# Antibody substitutions against a prolyl-tRNA synthetase associated domain

Target, a bacterial prolyl-tRNA synthetase associated domain-containing protein: MIYVSEIERTAPTEYKTDLQKKVYHVLEDLQIPFERVGTDEVITMEDCEEINKKLNMDMVKTLFLCNRQQTDFYLFITKGDKPFHAKDFSGTLGVSRVSFAQAEKMESMLGTKIGAATVFSMLLDTADRVKLVFDKEVVGGEYYGCSDGTTTGYMKIKTELIIKKFLPFAKHEAVIIEV

Starting antibody Fv, numbered sequentially along each chain: VH: EVQLVQSGAEVKKPGASVKVSCKASGYSFLLSLIYWVRQAPGQGLEWIGEIYPLYDMANFNEKFKSRATLTVDTSTSTAYLELSSLRSEDTAVYYCARYRDDMYWGQGTLVTVSS VL: DIQMTQSPSSLSASVGDRVTITCKASQNIGAFLAWFQQKPGKAPKGLIRSASTLESGVPSRFSGSGSGTDFTLTISSLQPEDFATYYCQQNDDVPRTFGQGTKVEIK

This is the structural model for those sequences.
């Protein structure tokens, strides 16, 4: 069993990455309330469920995808328990077949290590070319659960504040799909 | 300490399948990629594919895609490479490697394909 | 597939020598290049990632440089334990591909 902190509603006192720092500063500037926990890195799927249980949330699956030519990159956000089918994703969007993007590209473009993919990377200039795609089921949920850009911090935020406050601030439009 | 321990050497006939295991310890198995690479005798290195255990998602070298299967068992922190329709040119040492910040390699598994 | 060409294919050098190994990519790969060391009968060992970043525990005599298509691994003062074959690998595109290797022999 990994360590999971008590619920906190304020930013951490120390930041592990530049992106994490920017996330909490932006959330504070936009007056977006959040609940968060600090954790050890997950080892088992049960550890992931303990985090969900602590925050009373269903953490989203955040996938960094690209086409074979690596001319198009996508950040696809879907339900955590929903299997990903590349054919359905590509077919629904009308784009070339995708696969998950290389970890090195995640680090350079999204500012995160593998396992810490987050919608908050849309704050970064290096992610300007990344196309944000939501599963309709995620947009329809009351709460949005995600990484804070690290593998040791997780948070819950009202979905409408992600859509209506965060994304306009980040100057990113999202495509919503049904898969 | 990070360790990747692979299953033992295998001798197979052409047309058979082989399944190589790679048991990980000393790090978060879910949050790292596992690469599979092979090295034929006296030859260089060839990337087969990679798998992301958290989401059970894989990328493949197209050369192997029709014959290779990458899987994980997160409850035992073990990755598997299965290669089917074996040919003599598949004789090689097969390595798993863990990528995160640094790269760590398993000890290798010799697969010999001969009649 | 992106082809990686290493030079030289082999070299002999004395302890204390500066050794330079080059790697050329068939197309621009930015800085998405890694270097590995492999000793006979052993698994490869990571040395350099992202063209120039030294992996943990790798001696400071190893360094990497370059971007785009031309990359260099340098060993500033060759030691007896540096007898090995060295490989570059590009990580810009799938499939990830390796150079043919450079064998370094100690005189």
């Amino acid at each position: 069993m990994i360590y999971v902190s008590e619920i906190e509603r304020t930013a951490p006192t120390e930041y592990k990455t530049d992106l994490q720092k920017k996330v909490y500063h932006v959330l504070e500037d936009l007056q977006i309330p959040f609940e968060r926990v600090g954790t050890d890195e997950v080892i088992t799927m049960e550890d992931c469920e303990e985090i969900n249980k602590k925050l009373n949330m269903d953490m989203v699956k955040t996938l960094f995808l690209c086409n074979r030519q690596q001319t198009d990159f996508y950040l696809f956000i879907t339900k955590g328990d929903k299997p990903f089918h590349a054919k359905d994703f590509s077919g629904t969007l009308g784009v070339s077949r995708v696969s998950f993007a290389q970890a090195e590209k995640m680090e350079s473009m999204l500012g995160t290590k593998i396992g810490a993919a987050t919608v908050f990377s849309m704050l970064l200039d290096t992610a300007d070319r990344v196309k944000l795609v939501f599963d309709k089921e995620v947009v329809g949920g009351e709460y949005y659960g995600c990484s804070d850009g690290t593998t040791t911090g997780y948070m819950k935020i009202k979905t409408e504040l992600i859509i209506k406050k965060f994304l306009p601030f980040a100057k990113h439009e999202a495509v919503i799909i049904e898969v | 300490e990070v360790q990747l321990v692979q299953s033992g050497a295998e001798v197979k006939k052409p047309g058979a399948s082989v399944k190589v295991s790679c048991k990980a310890s000393g790090y978060s198995f879910l949050l790292s990629l596992i690469y599979w690479v092979r090295q034929a005798p006296g030859q260089g290195l060839e990337w087969i594919g990679e798998i992301y255990p958290l989401y059970d998602m894989a990328n493949f070298n197209e050369k192997f895609k029709s014959r290779a299967t990458l899987t994980v068992d997160t409850s035992t922190s073990t990755a598997y490479l299965e290669l089917s329709s074996l040919r003599s040119e598949d004789t090689a040492v097969y390595y798993c490697a863990r990528y995160r910040d640094d790269m760590y390699w398993g000890q290798g598994t010799l697969v010999t394909v001969s009649s | 597939d992106i082809q990686m060409t290493q030079s030289p294919s082999s070299l002999s050098a004395s302890v204390g020598d500066r050794v330079t190994i080059t790697c050329k990519a068939s197309q621009n790969i930015g800085a998405f290049l890694a270097w590995f060391q492999q000793k006979p009968g052993k698994a490869p060992k990571g040395l350099i990632r992202s063209a120039s970043t030294l992996e943990s525990g790798v001696p400071s005599r190893f360094s990497g440089s370059g971007s785009g298509t031309d990359f260099t691994l340098t060993i500033s003062s060759l030691q007896p334990e540096d007898f090995a074959t060295y490989y570059c690998q590009q990580n810009d595109d799938v499939p990830r591909t390796f150079g043919q290797g450079t064998k370094v022999e100690i005189k």

All structures and binding changes here are computed predictions, not measurements.

## Design 1

Q: Does changing VH leucine 30 to isoleucine leave binding intact?

A: No, predicted binding is greatly impaired. In CDR-H1, Leu30 lies against target Val42, Ile43, Thr44 and Met45. Isoleucine misses Met45, perhaps because it branches closer to the backbone. The salt bridge from VL Arg96 to target Glu104 also disappears.

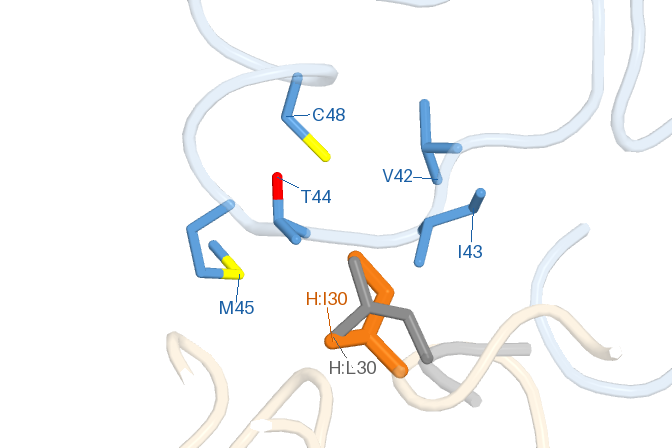
VH leucine 30 (gray) to isoleucine (orange), with target Val42, Ile43, Thr44, Met45 and Cys48 (blue). Only one of the repeated predictions is pictured each time, with dashes for its possible hydrogen bonds; the text counts only contacts that most of the models share.

## Design 2

Q: Do VH methionine 57 to phenylalanine and VL phenylalanine 32 to glutamine disrupt association with the target?

A: Yes, modelled association is severely disrupted. Flexible Met57 in CDR-H2 fits against target Leu63, Phe84 and Phe100, whereas the rigid ring reaches only Phe100. In CDR-L1, glutamine keeps contact with target Glu104 but loses Lys105. Either substitution could be responsible.

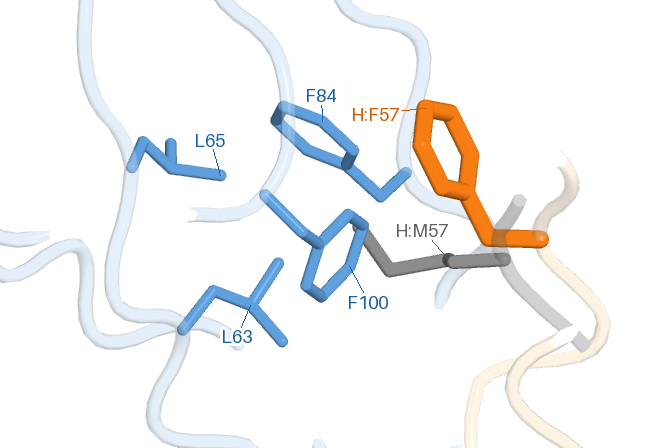
VH methionine 57 to phenylalanine, with target Leu63, Leu65, Phe84 and Phe100.

## Design 3

Q: Is VL aspartate 92 to methionine positive, negative or null for affinity?

A: Strongly negative, by prediction. Asp92 in CDR-L3 holds target Lys105 through a salt bridge and a backbone hydrogen bond. Methionine loses both, though it gains a backbone bond to target Gln102, suggesting that the charge matters.

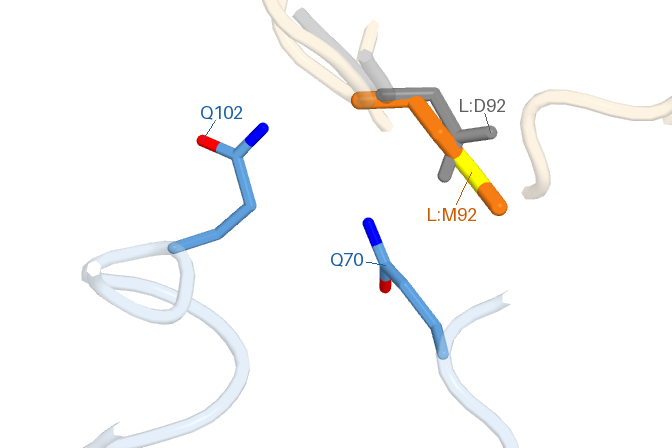
VL aspartate 92 to methionine, with target Gln70 and Gln102, the parent overlaid on the new pose.

## Design 4

Q: Does binding survive changing VL arginine 96 to glycine?

A: No, it is predicted to suffer badly. Arg96 in CDR-L3 rests against target Gln102 and pairs with the charge of Glu104. Glycine has no side chain and makes no lasting contact, which probably explains the drop.

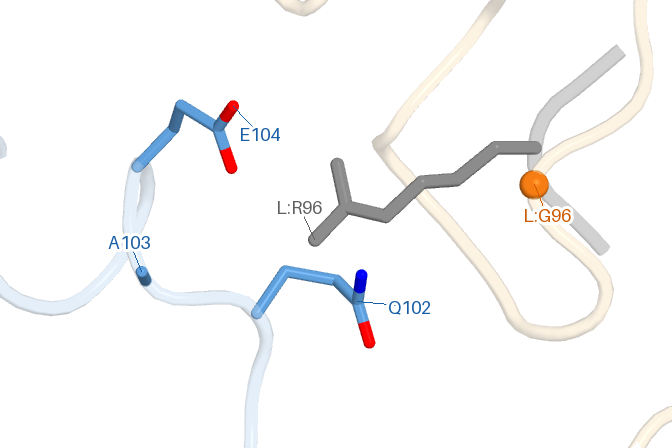
VL arginine 96 to glycine, with target Gln102, Ala103 and Glu104.

## Design 5

Q: Do VH leucine 54 to glycine and VH asparagine 59 to aspartate disrupt association?

A: Yes, predicted association is far weaker. In the parent's CDR-H2, Leu54 touches target Met45, while Asn59 lies against target Phe100 and hydrogen-bonds to its backbone. The variant cannot be placed reliably, so its contacts offer no explanation.

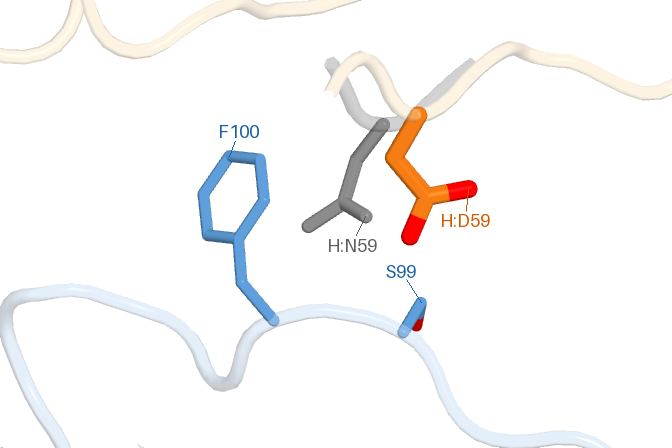
VH asparagine 59 to aspartate, overlaid on the parent's pose, with target Ser99 and Phe100.

## Design 6

Q: How do VH methionine 57 to glutamate and VH tyrosine 99 to leucine rate for affinity?

A: Very negative, as computed. In the parent, Met57 occupies a hydrophobic patch, and Tyr99 in CDR-H3 meets target Ala103 and Glu104. Burying a charge in that patch could be costly, but the new pose is too uncertain to assign a cause.

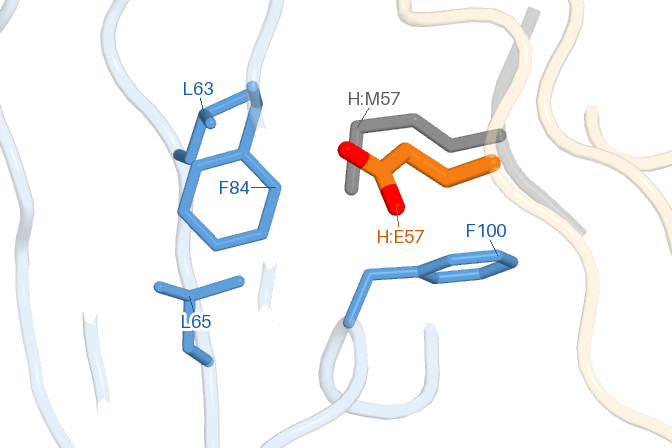
VH methionine 57 to glutamate, overlaid on the parent's pose, with target Leu63, Leu65, Phe84 and Phe100.

## Design 7

Q: Do VH serine 28 to isoleucine and VH tyrosine 55 to glutamate leave binding intact?

A: No, expected binding falls sharply. Ser28 hydrogen-bonds to the backbone of target Val42, and Tyr55 leans on target Lys61 and Leu63. Losing the serine hydroxyl or the ring may matter, though no dependable structure emerges.

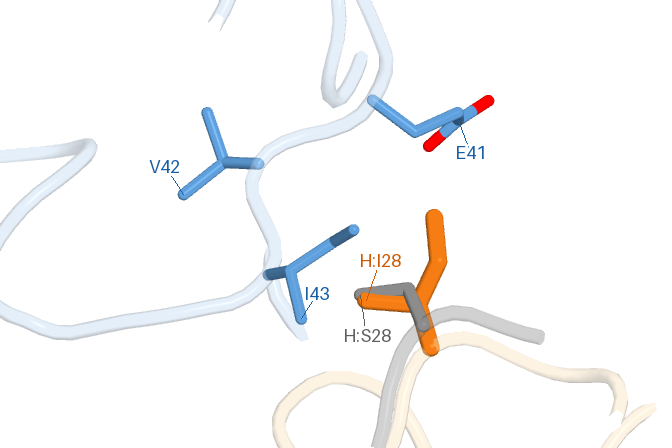
VH serine 28 to isoleucine, with target Glu41, Val42 and Ile43.

## Design 8

Q: Does VL valine 94 to leucine disrupt association?

A: No, predicted association is promoted, and this becomes the parent sequence. Both side chains contact target Gln102 from CDR-L3, so the benefit may be indirect. VH Tyr99 now touches and hydrogen-bonds to target Glu107, and VL Phe32 reaches target Ser108.

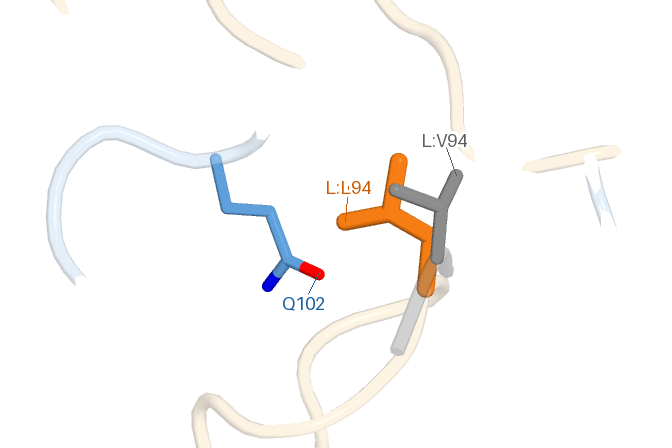
VL valine 94 to leucine, with target Gln102.

## Design 9

Q: Are VH leucine 30 to isoleucine and VH tyrosine 99 to leucine positive, negative or null for affinity?

A: Strongly negative in the prediction, with no trustworthy pose. Ile30 is already unfavorable alone in design 1, and Leu99 lacks the hydroxyl that presumably lets tyrosine bond to target Glu107. Their shares cannot be separated.

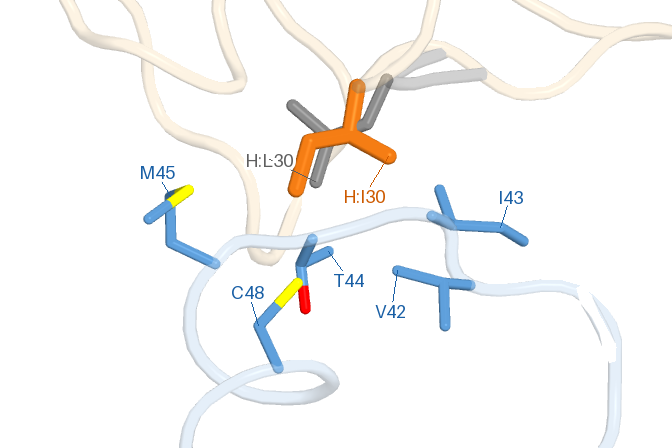
VH leucine 30 to isoleucine, with target Val42, Ile43, Thr44, Met45 and Cys48.

## Design 10

Q: Is binding preserved with VL asparagine 91 to aspartate and VL leucine 94 to tyrosine?

A: No, modelled binding is much poorer. Both CDR-L3 positions keep their contacts with target Gln102, but Asp91 puts a negative charge beside target Glu104. Repulsion is plausible, although the bulkier tyrosine may contribute. VH Glu50 also loses target Phe100.

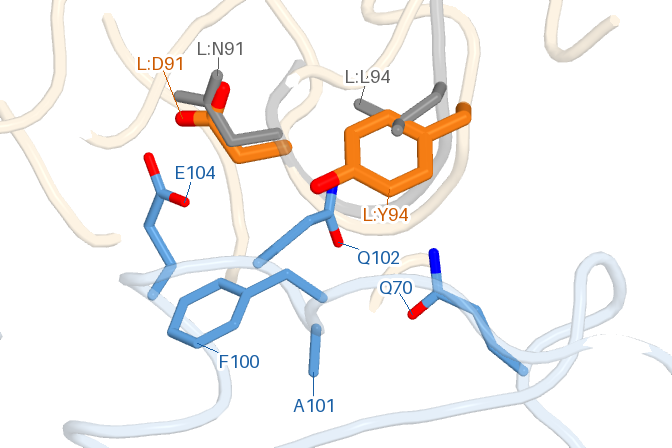
VL asparagine 91 to aspartate and leucine 94 to tyrosine, with target Gln70, Phe100, Ala101, Gln102 and Glu104.

## Design 11

Q: Does VH tyrosine 52 to phenylalanine disrupt association?

A: No, predicted association is essentially unaffected. The CDR-H2 ring still sits against target Ile114, and the lost hydrogen bond to the backbone of target Gly115 appears dispensable. The parent sequence keeps tyrosine.

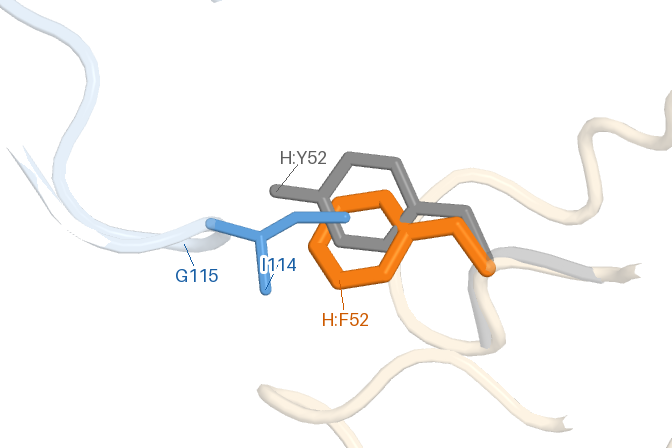
VH tyrosine 52 to phenylalanine, with target Ile114 and Gly115.

## Design 12

Q: How do VH serine 28 to arginine and VL aspartate 92 to phenylalanine rate for affinity?

A: Heavily negative, as modelled. Arg28 trades the hydrogen bond to target Val42 for a salt bridge with Glu41. Phe92 still contacts target Lys105 but cannot pair with its charge. This echoes design 3, though neither substitution is isolated here.

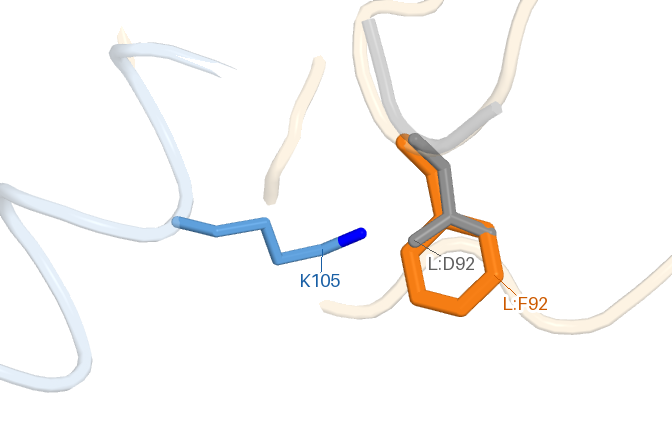
VL aspartate 92 to phenylalanine, with target Lys105.

## Design 13

Q: Do VH leucine 33 to proline and VH glutamate 50 to aspartate leave binding intact?

A: No, predicted binding is impaired. Both original residues press on target Phe100, and Leu33 also meets target Ile114. Proline only grazes target Ala103, and the shorter aspartate makes no stable contact, so lost packing is a likely cause.

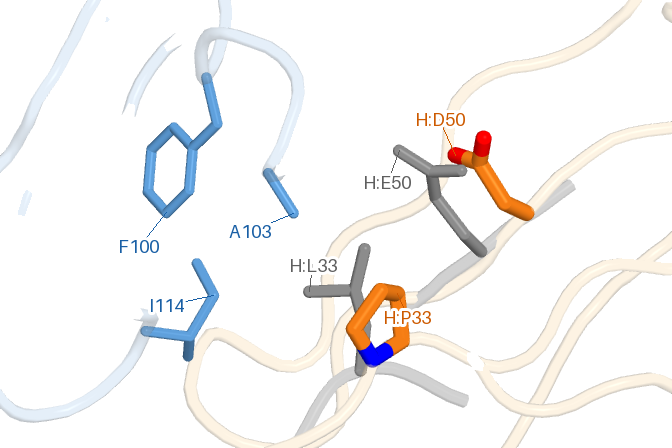
VH leucine 33 to proline and glutamate 50 to aspartate, with target Phe100, Ala103 and Ile114.

## Design 14

Q: Do VH serine 32 to alanine and VL aspartate 93 to leucine disrupt association?

A: No, computed association improves, and both join the parent sequence. Leu93 in CDR-L3 replaces a hydrogen bond to target Gln70 with packing, and neighboring VL Asp92 gains a backbone bond to target Gln102. Ala32, like serine, only brushes target Ile114. The contacts hint at the leucine, but neither substitution is tested alone.

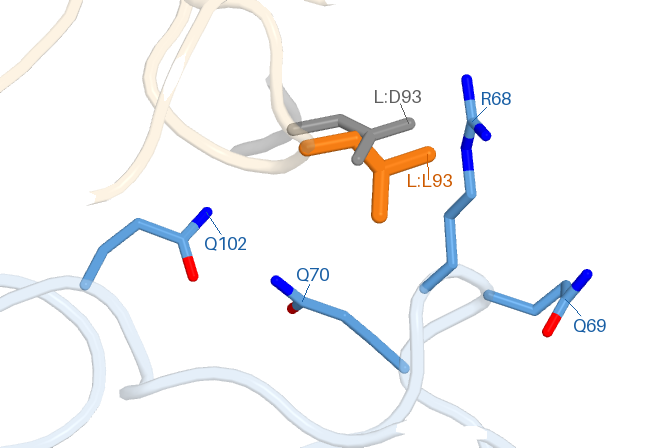
VL aspartate 93 to leucine, with target Arg68, Gln69, Gln70 and Gln102.

## Design 15

Q: Is VL phenylalanine 32 to asparagine positive, negative or null for affinity?

A: Negative, by prediction. The CDR-L1 ring spans target Glu104, Lys105 and Ser108 on a helix. Small, polar asparagine only skims the first two, suggesting that this surface needs a broad side chain.

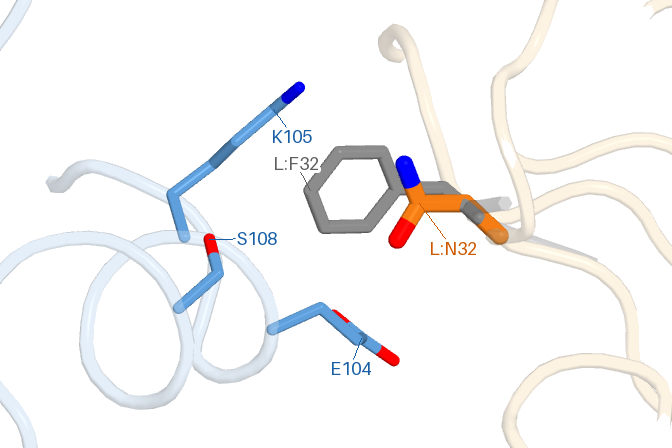
VL phenylalanine 32 to asparagine, with target Glu104, Lys105 and Ser108.

## Design 16

Q: Does binding withstand VH leucine 30 to phenylalanine and VH tyrosine 99 to isoleucine?

A: No, it is expected to be far weaker. Phe30 keeps target Ile43 and Met45 but loses Thr44. Ile99 gives up tyrosine's contacts with target Ala103, Glu104 and Glu107. Both losses may contribute.

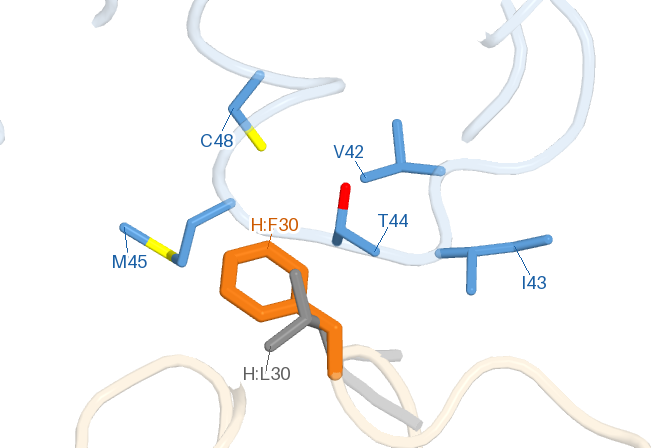
VH leucine 30 to phenylalanine, with target Val42, Ile43, Thr44, Met45 and Cys48.

## What the predictions favor

Design 14 is the best overall, with predicted binding far better than at the start. It carries VH serine 32 to alanine, VL aspartate 93 to leucine and VL valine 94 to leucine.

Final sequence: VH: EVQLVQSGAEVKKPGASVKVSCKASGYSFLLALIYWVRQAPGQGLEWIGEIYPLYDMANFNEKFKSRATLTVDTSTSTAYLELSSLRSEDTAVYYCARYRDDMYWGQGTLVTVSS VL: DIQMTQSPSSLSASVGDRVTITCKASQNIGAFLAWFQQKPGKAPKGLIRSASTLESGVPSRFSGSGSGTDFTLTISSLQPEDFATYYCQQNDLLPRTFGQGTKVEIK

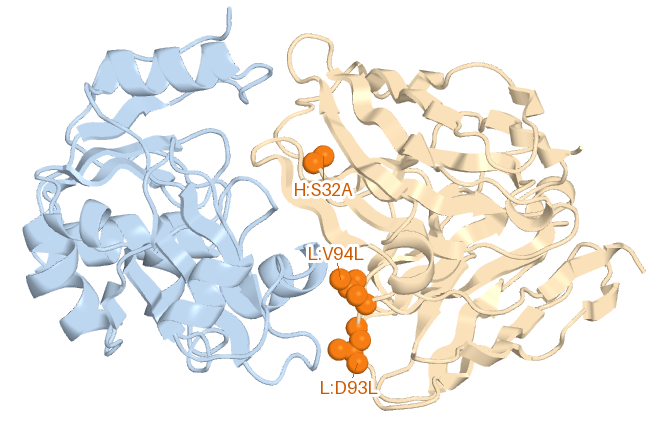
The final complex, with the target pale blue, the binder pale orange and the substituted side chains as orange spheres.

Around the target helix bearing Glu104 and Lys105, the predictions favor complementary charges at VL Arg96 and Asp92, flanked by aromatic rings at VL Phe32 and probably VH Tyr99. Nearby, they favor leucine at VL 94, and at VL 93 in combination with VH Ala32.

Elsewhere they favor closely fitted packing: VH Leu30 against target Met45 and, judging from paired substitutions, VH Leu33, Glu50 and Met57 around target Phe100. VH 52 accepts either tyrosine or phenylalanine.

The predictions argue against removing either VL salt bridge, placing isoleucine at VH 30, or putting a small polar residue at VL 32. Less certainly, they disfavor acidic residues at VL 91 or VH 57, and aliphatic ones at VH 99.